# A nanobody against a tetratricopeptide repeat protein

The nanobody covered a surface of helices and loops on a tetratricopeptide repeat protein from Hyphomicrobiales, where a hydrophobic patch lay beside acidic side chains and arginines. None of these binders was made or assayed; all structures and binding effects are predictions.

Target sequence: MMMDIVADVLLMLSSFALRTQFLEKATFYSRVGVALYPEDVRLREIYAYALLVDGKIAEAKDALESITSNSRNVAFLRMKILLQLSPPSGERQNAIKIYLRKEYV

Starting nanobody: QVQLVESGGGLVQPGGSLRLSCVASGFTFSIVIMNWFRQAPGKEREFVAGVGGIRGRAYYADSVKGRFTVSRDDAKNTVYLQMNSLKPEDTGVYYCKRPYYDGLPSLWGQGTQVTVSS

Folding the sequences together gives this model.
Amino acid sequence: MMMDIVADVLLMLSSFALRTQFLEKATFYSRVGVALYPEDVRLREIYAYALLVDGKIAEAKDALESITSNSRNVAFLRMKILLQLSPPSGERQNAIKIYLRKEYV
Amino acid sequence: QVQLVESGGGLVQPGGSLRLSCVASGFTFSIVIMNWFRQAPGKEREFVAGVGGIRGRAYYADSVKGRFTVSRDDAKNTVYLQMNSLKPEDTGVYYCKRPYYDGLPSLWGQGTQVTVSS
């Protein structure tokens, strides 16, 4: 019982720290949560998100490598990381143009 | 010097078992997650199993759940992967990994080959 409460508290503290932009605390609480409860997908997702918001894009990508779920949150995070780590402007611009033509045709 | 060294791979028949070891040196092992990944020929590297720090909780990819057991011995700076009921699709190079941790970059071992065939 008490161990389940600890994971929930770490998730809540991580979420609150993110909403109030205390990024060091958000990263810390979520990192501790993942270390103690690596099976808890919520903690793993918020840890990757905290890293992403903190501008640690490669580290966020690294954190996502071991998430086994196909949640909507994970898909969003992977998309955001891809957009931030996209190759040089030529290929990226071409992909955007192709996407936009599909959207407006 | 910081490194991870895997061992215990080999050739085994379907249904067989292997136990992999990953010995860490040059860093404190007790509080970090340690993960196992594998790479089959022509495929991308994929997550297999991981074990958390302090309490040693484990988590697994669906494809190995129930067949593989990950564990750690922090006194020996070693992570183990017990692989039972091996299938040909388990063939690949198995890597031990320490993920990014608090300013320390992620670290990969050299890998150990596991081959499951008749």

CDR1 and CDR2 met the target's V34–E39 stretch, CDR3 reached its R31, E59, D62 and E65, and the framework rested against its E65, S66 and T68. Numbering is sequential along each chain, not by antibody convention, and all substitutions are the binder's.

## 1. Y59M/K97Y

In CDR2, Y59 lay against target P38, E39, R44 and S66, hydrogen-bonding to the last two; in CDR3, K97 formed salt bridges with target D62 and E65. The candidate was predicted to underperform the starting design by far. No reliable pose emerged. Losing either set of polar interactions could have been responsible.

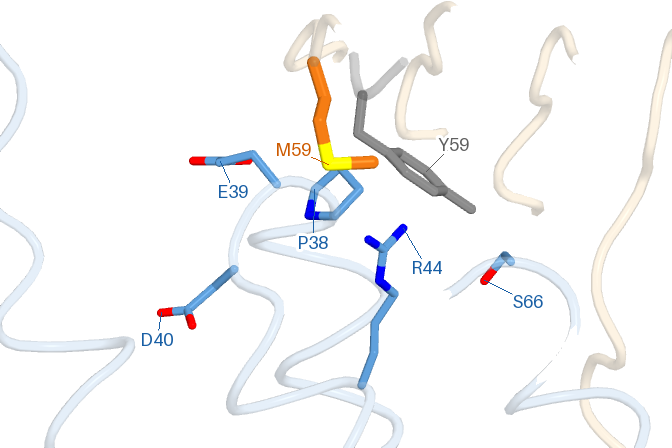
Y59M is shown with the old side chain gray, the new one orange, and target P38, E39, R44 and S66 blue. In every panel, a dashed line is a polar contact in that particular model; the text follows the consensus of the predictions, so the two can differ.

## 2. P99A/Y100F

In CDR3, P99 grazed target D62, while Y100 touched target E59 and hydrogen-bonded to D62 through its backbone. The computed verdict was a loss against the starting design. A99 made no steady contact, and F100 kept only E59. Binder R55 gained bonds to target L36 and E39, but G53 lost its bond to target A35, suggesting a shifted fit.

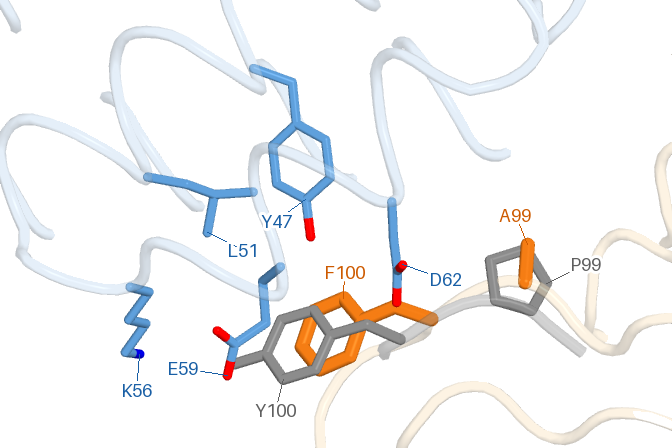
P99A/Y100F is shown near target E59 and D62.

## 3. Y59K/Y100F

These substitutions replaced the CDR2 tyrosine spanning target P38, E39, R44 and S66 and the CDR3 tyrosine beside target E59 and D62. They were predicted to be strongly destabilizing for binding relative to the start. The binder could not be placed reliably, so contacts offered no explanation.

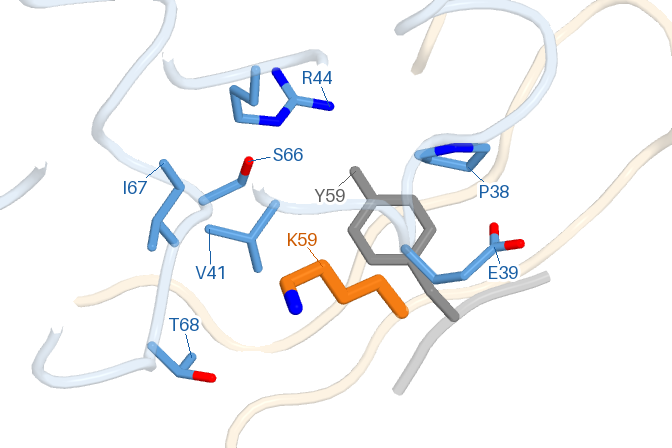
Y59K is shown among target P38, E39, R44 and S66.

## 4. I33P/S106D

I33 in CDR1 rested on target V34 and A35; S106 in CDR3 brushed target D62. The modelled effect on binding, against the start, was a large reduction. The pose was uncertain. Proline may have distorted CDR1, or the new aspartate may have repelled D62.

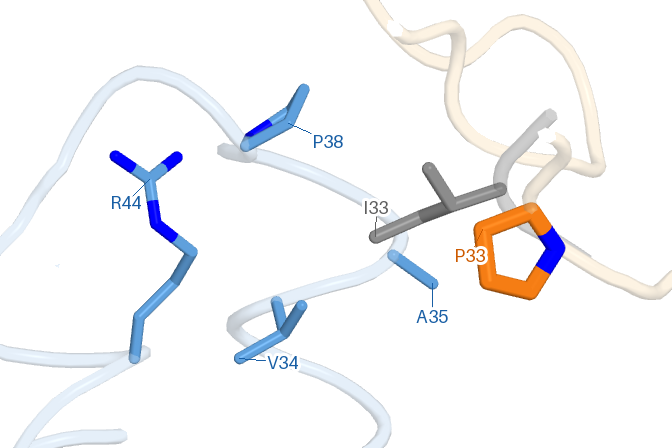
I33P is shown beside target V34 and A35.

## 5. N35T/D102N

N35 in CDR1 lightly touched target S66, and D102 in CDR3 formed a salt bridge with target R31. The candidate was predicted to underperform the starting design. Neither new residue held a steady contact, and binder I33 and G53 both lost hold of target A35. The two substitutions' contributions could not be separated here.

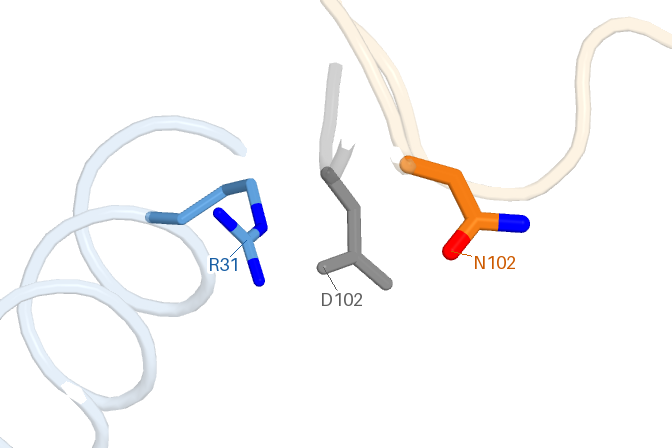
D102N is shown with target R31.

## 6. Y100F

This substitution removed only the hydroxyl of Y100, the CDR3 residue touching target E59 and bonded through its backbone to target D62. The predicted verdict was a gain, and the candidate became the best design so far.

F100 kept the backbone bond and lay against target A58, E59 and D62. Binder Y59 exchanged its hydrogen bond to target R44 for bonds to T68. The benefit may have come from this wider settling rather than from any intrinsic fault in the hydroxyl. The result also implicated P99A and Y59K in the losses of candidates 2 and 3.

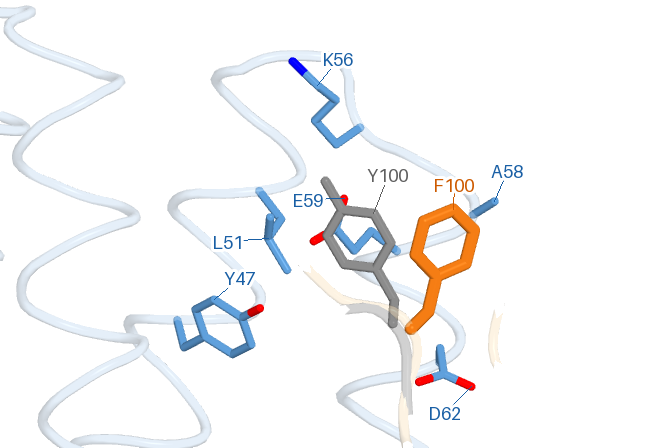
Y100F is shown against target A58, E59 and D62.

## 7. G103N

G103 in CDR3 only skimmed target E59. Asparagine was predicted to destabilize binding relative to the best design so far. It made merely glancing contacts with target K56 and E59, perhaps too little to repay the loss of glycine's backbone freedom.

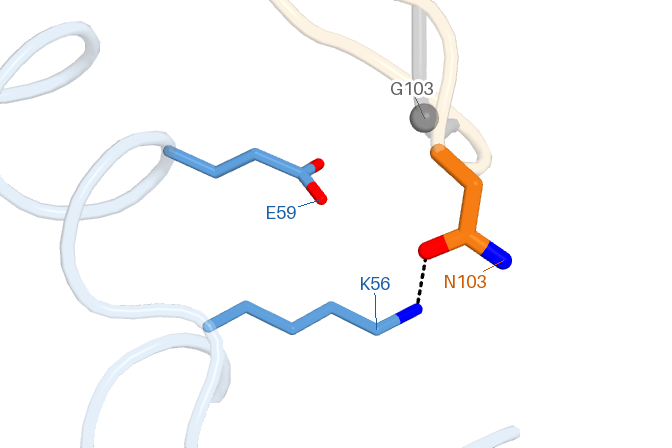
G103N is shown near target K56 and E59.

## 8. G53S/R55L

In CDR2, G53 shared a backbone-to-backbone hydrogen bond with target A35, while R55 had no steady partner. The computed effect on binding was an improvement, and both substitutions joined Y100F in the best design so far.

S53 preserved the backbone bond, and L55 settled onto target L36 and Y37. Leucine plausibly suited these hydrophobic side chains better than charged arginine, shielding them from water, but neither substitution was tried alone.

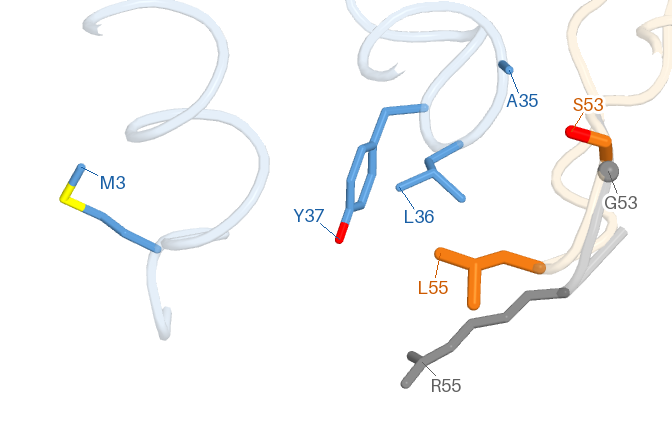
G53S/R55L is shown with target A35, L36 and Y37.

## 9. K97P

K97 in CDR3 paired its positive charge with target D62 and E65. The candidate was predicted to underperform the best design so far. P97 made no lasting contact, and binder D102 parted from target R31. Proline probably both left the acidic pair without a partner and disturbed the loop.

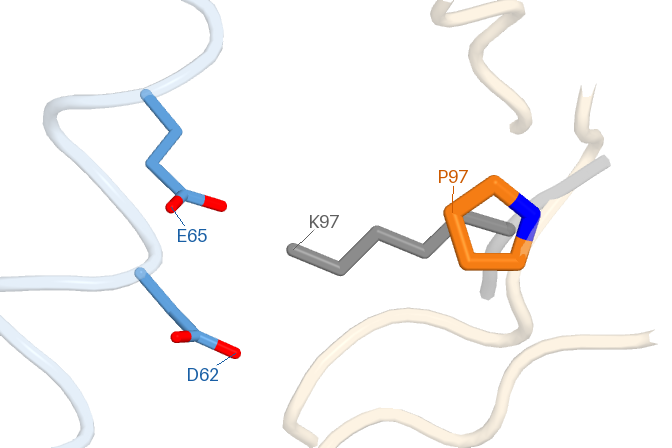
K97P is shown with target D62 and E65.

## 10. G52P

G52 in CDR2 grazed target A35 and P38. The computed verdict was a large loss against the best design so far. No dependable pose was found. Proline's rigid ring may have been incompatible with the loop shape that let neighbouring S53 bond to the target.

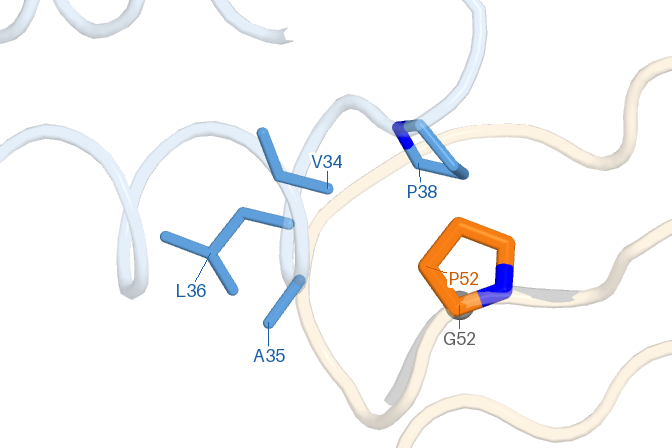
G52P is shown laid onto the earlier design's pose, beside target V34, A35, L36 and P38.

## 11. Y59K

In the best design so far, Y59 of CDR2 lay across target P38, E39, R44 and S66. Lysine was predicted to be strongly destabilizing for binding. It retained only P38 and E39. A flexible chain probably could not replace the broad ring, and its charge may have been unwelcome near R44.

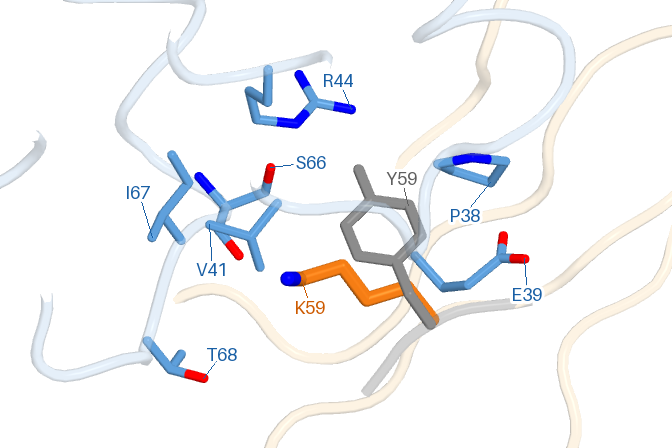
Y59K is shown with target P38, E39, R44 and S66.

## 12. F100D

F100 in CDR3 covered target A58, E59 and D62. The modelled effect of aspartate on binding, against the best design so far, was a reduction. D100 kept the backbone bond to target D62 but lost A58 and brought a negative charge close to D62, making repulsion a likely cause.

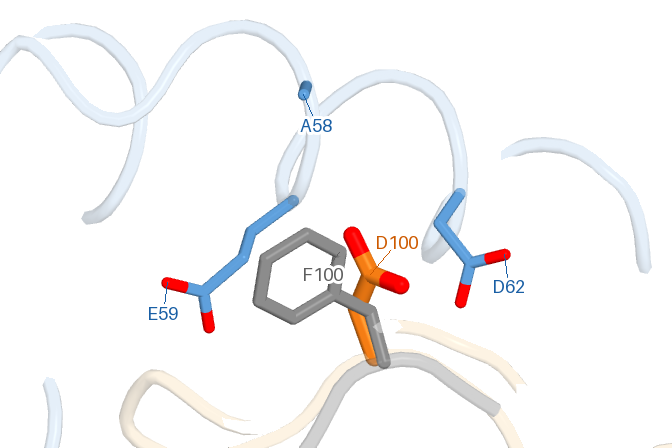
F100D is shown beside target A58, E59 and D62.

## 13. G103L

Leucine replaced the CDR3 glycine that brushed target E59. The candidate was predicted to underperform the best design so far. L103 found no steady partner, and binder F100 lost contact with target A58. With polar and hydrophobic replacements both unfavourable, the loop seemed to need glycine's small size or flexibility.

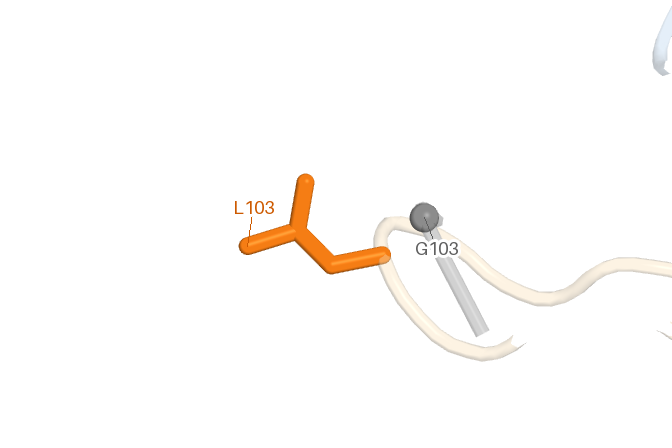
G103L is shown with no target residue close enough to draw.

## 14. F100Y

This substitution restored the hydroxyl to the CDR3 ring lying on target A58, E59 and D62. The predicted verdict was neutral, and F100 was retained. Y100 lost A58 but kept the other contacts and the backbone bond. Phenylalanine's earlier advantage may therefore have depended on context, since G53S/R55L was now present.

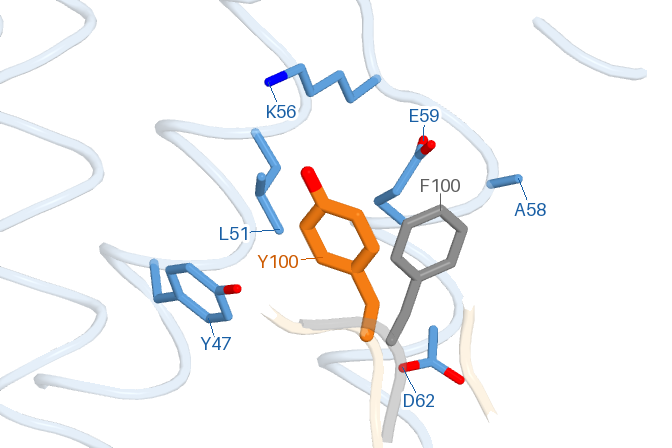
F100Y is shown near target A58, E59 and D62.

## 15. A58Y/P99S

The binder's own A58, in CDR2, just reached target E39, while P99 in CDR3 grazed target D62. The pair was predicted to destabilize binding severely relative to the best design so far. No trustworthy pose resulted. Tyrosine's bulk may have disrupted CDR2, or, as candidate 2 suggested, P99 may have shaped CDR3.

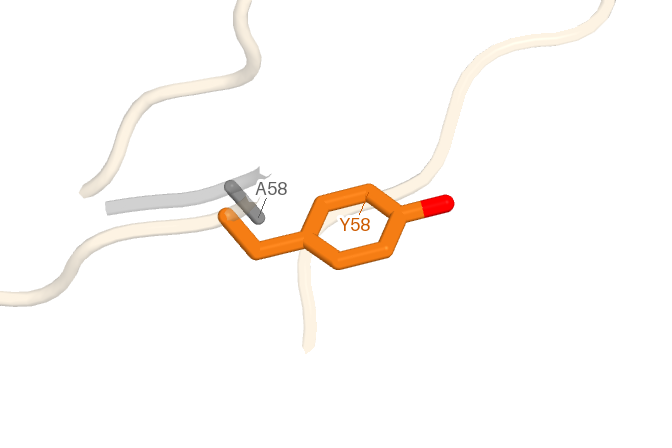
A58Y is shown with no target residue within drawing distance.

## 16. F100P

Besides touching target A58, E59 and D62, F100 bonded to D62 through its backbone. The computed effect of proline on binding, against the best design so far, was a reduction. That bond and the A58 contact disappeared, as did binder D102's pairing with target R31. Proline has no backbone NH to donate, which likely contributed.

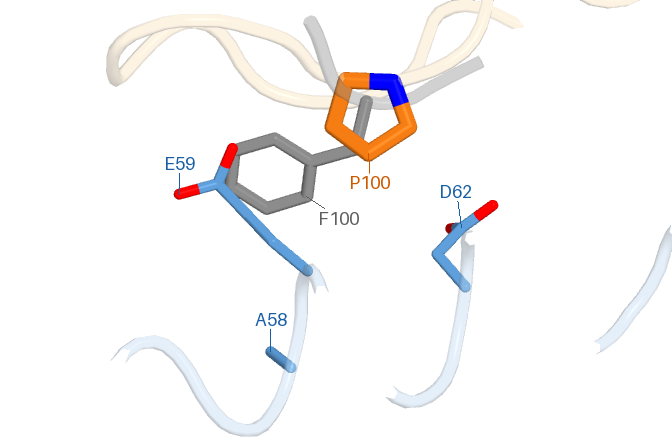
F100P is shown against target A58, E59 and D62.

## 17. D102N

D102 in CDR3 leaned on target R31 and formed a salt bridge with it. The candidate was predicted to match the best design so far, and D102 was kept. N102 still touched R31 and gained a backbone hydrogen bond to target E59. The salt bridge thus appeared replaceable, casting suspicion on N35T in candidate 5, although the backgrounds differed.

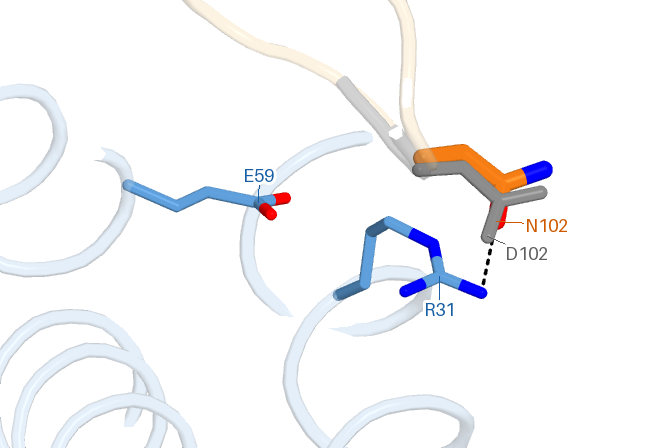
D102N is shown with target R31 and E59.

## What the target wants from a binder

The best design overall carried G53S/R55L/Y100F and was predicted to bind better than the start, with a confidently modelled interface.

Final sequence: QVQLVESGGGLVQPGGSLRLSCVASGFTFSIVIMNWFRQAPGKEREFVAGVGSILGRAYYADSVKGRFTVSRDDAKNTVYLQMNSLKPEDTGVYYCKRPFYDGLPSLWGQGTQVTVSS

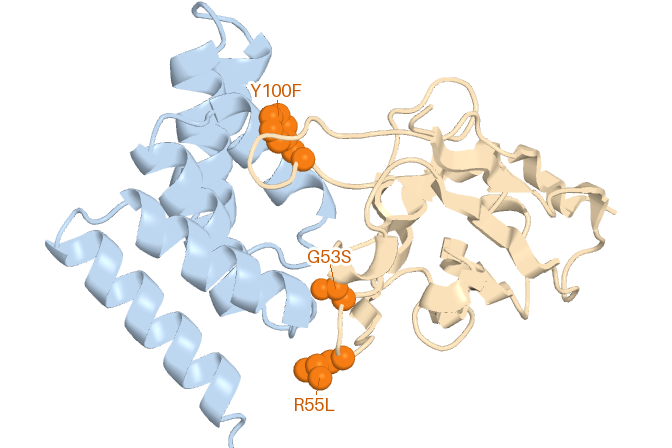
The final complex is shown with the target pale blue, the binder pale orange, and the G53S/R55L/Y100F side chains as orange spheres.

The predictions favoured hydrophobic side chains at binder positions 33, 54 and 55 over target V34–Y37, with a small residue at 53 bonding through its backbone to target A35. They favoured tyrosine at binder position 59, lysine at 97 facing target D62 and E65, and an aromatic ring at 100 with its backbone free to bond to D62. Either aspartate or asparagine served at 102. Binder R57, which paired with target E39, also belonged to the interface, as did binder F37, F47 and Y101, but like I54 these were never varied.

The predictions disfavoured lysine at binder position 59, negative charge at 100, proline at 52, 97 or 100, and larger residues in place of G103. Less directly, through paired substitutions, they favoured keeping the binder's I33, N35 and P99.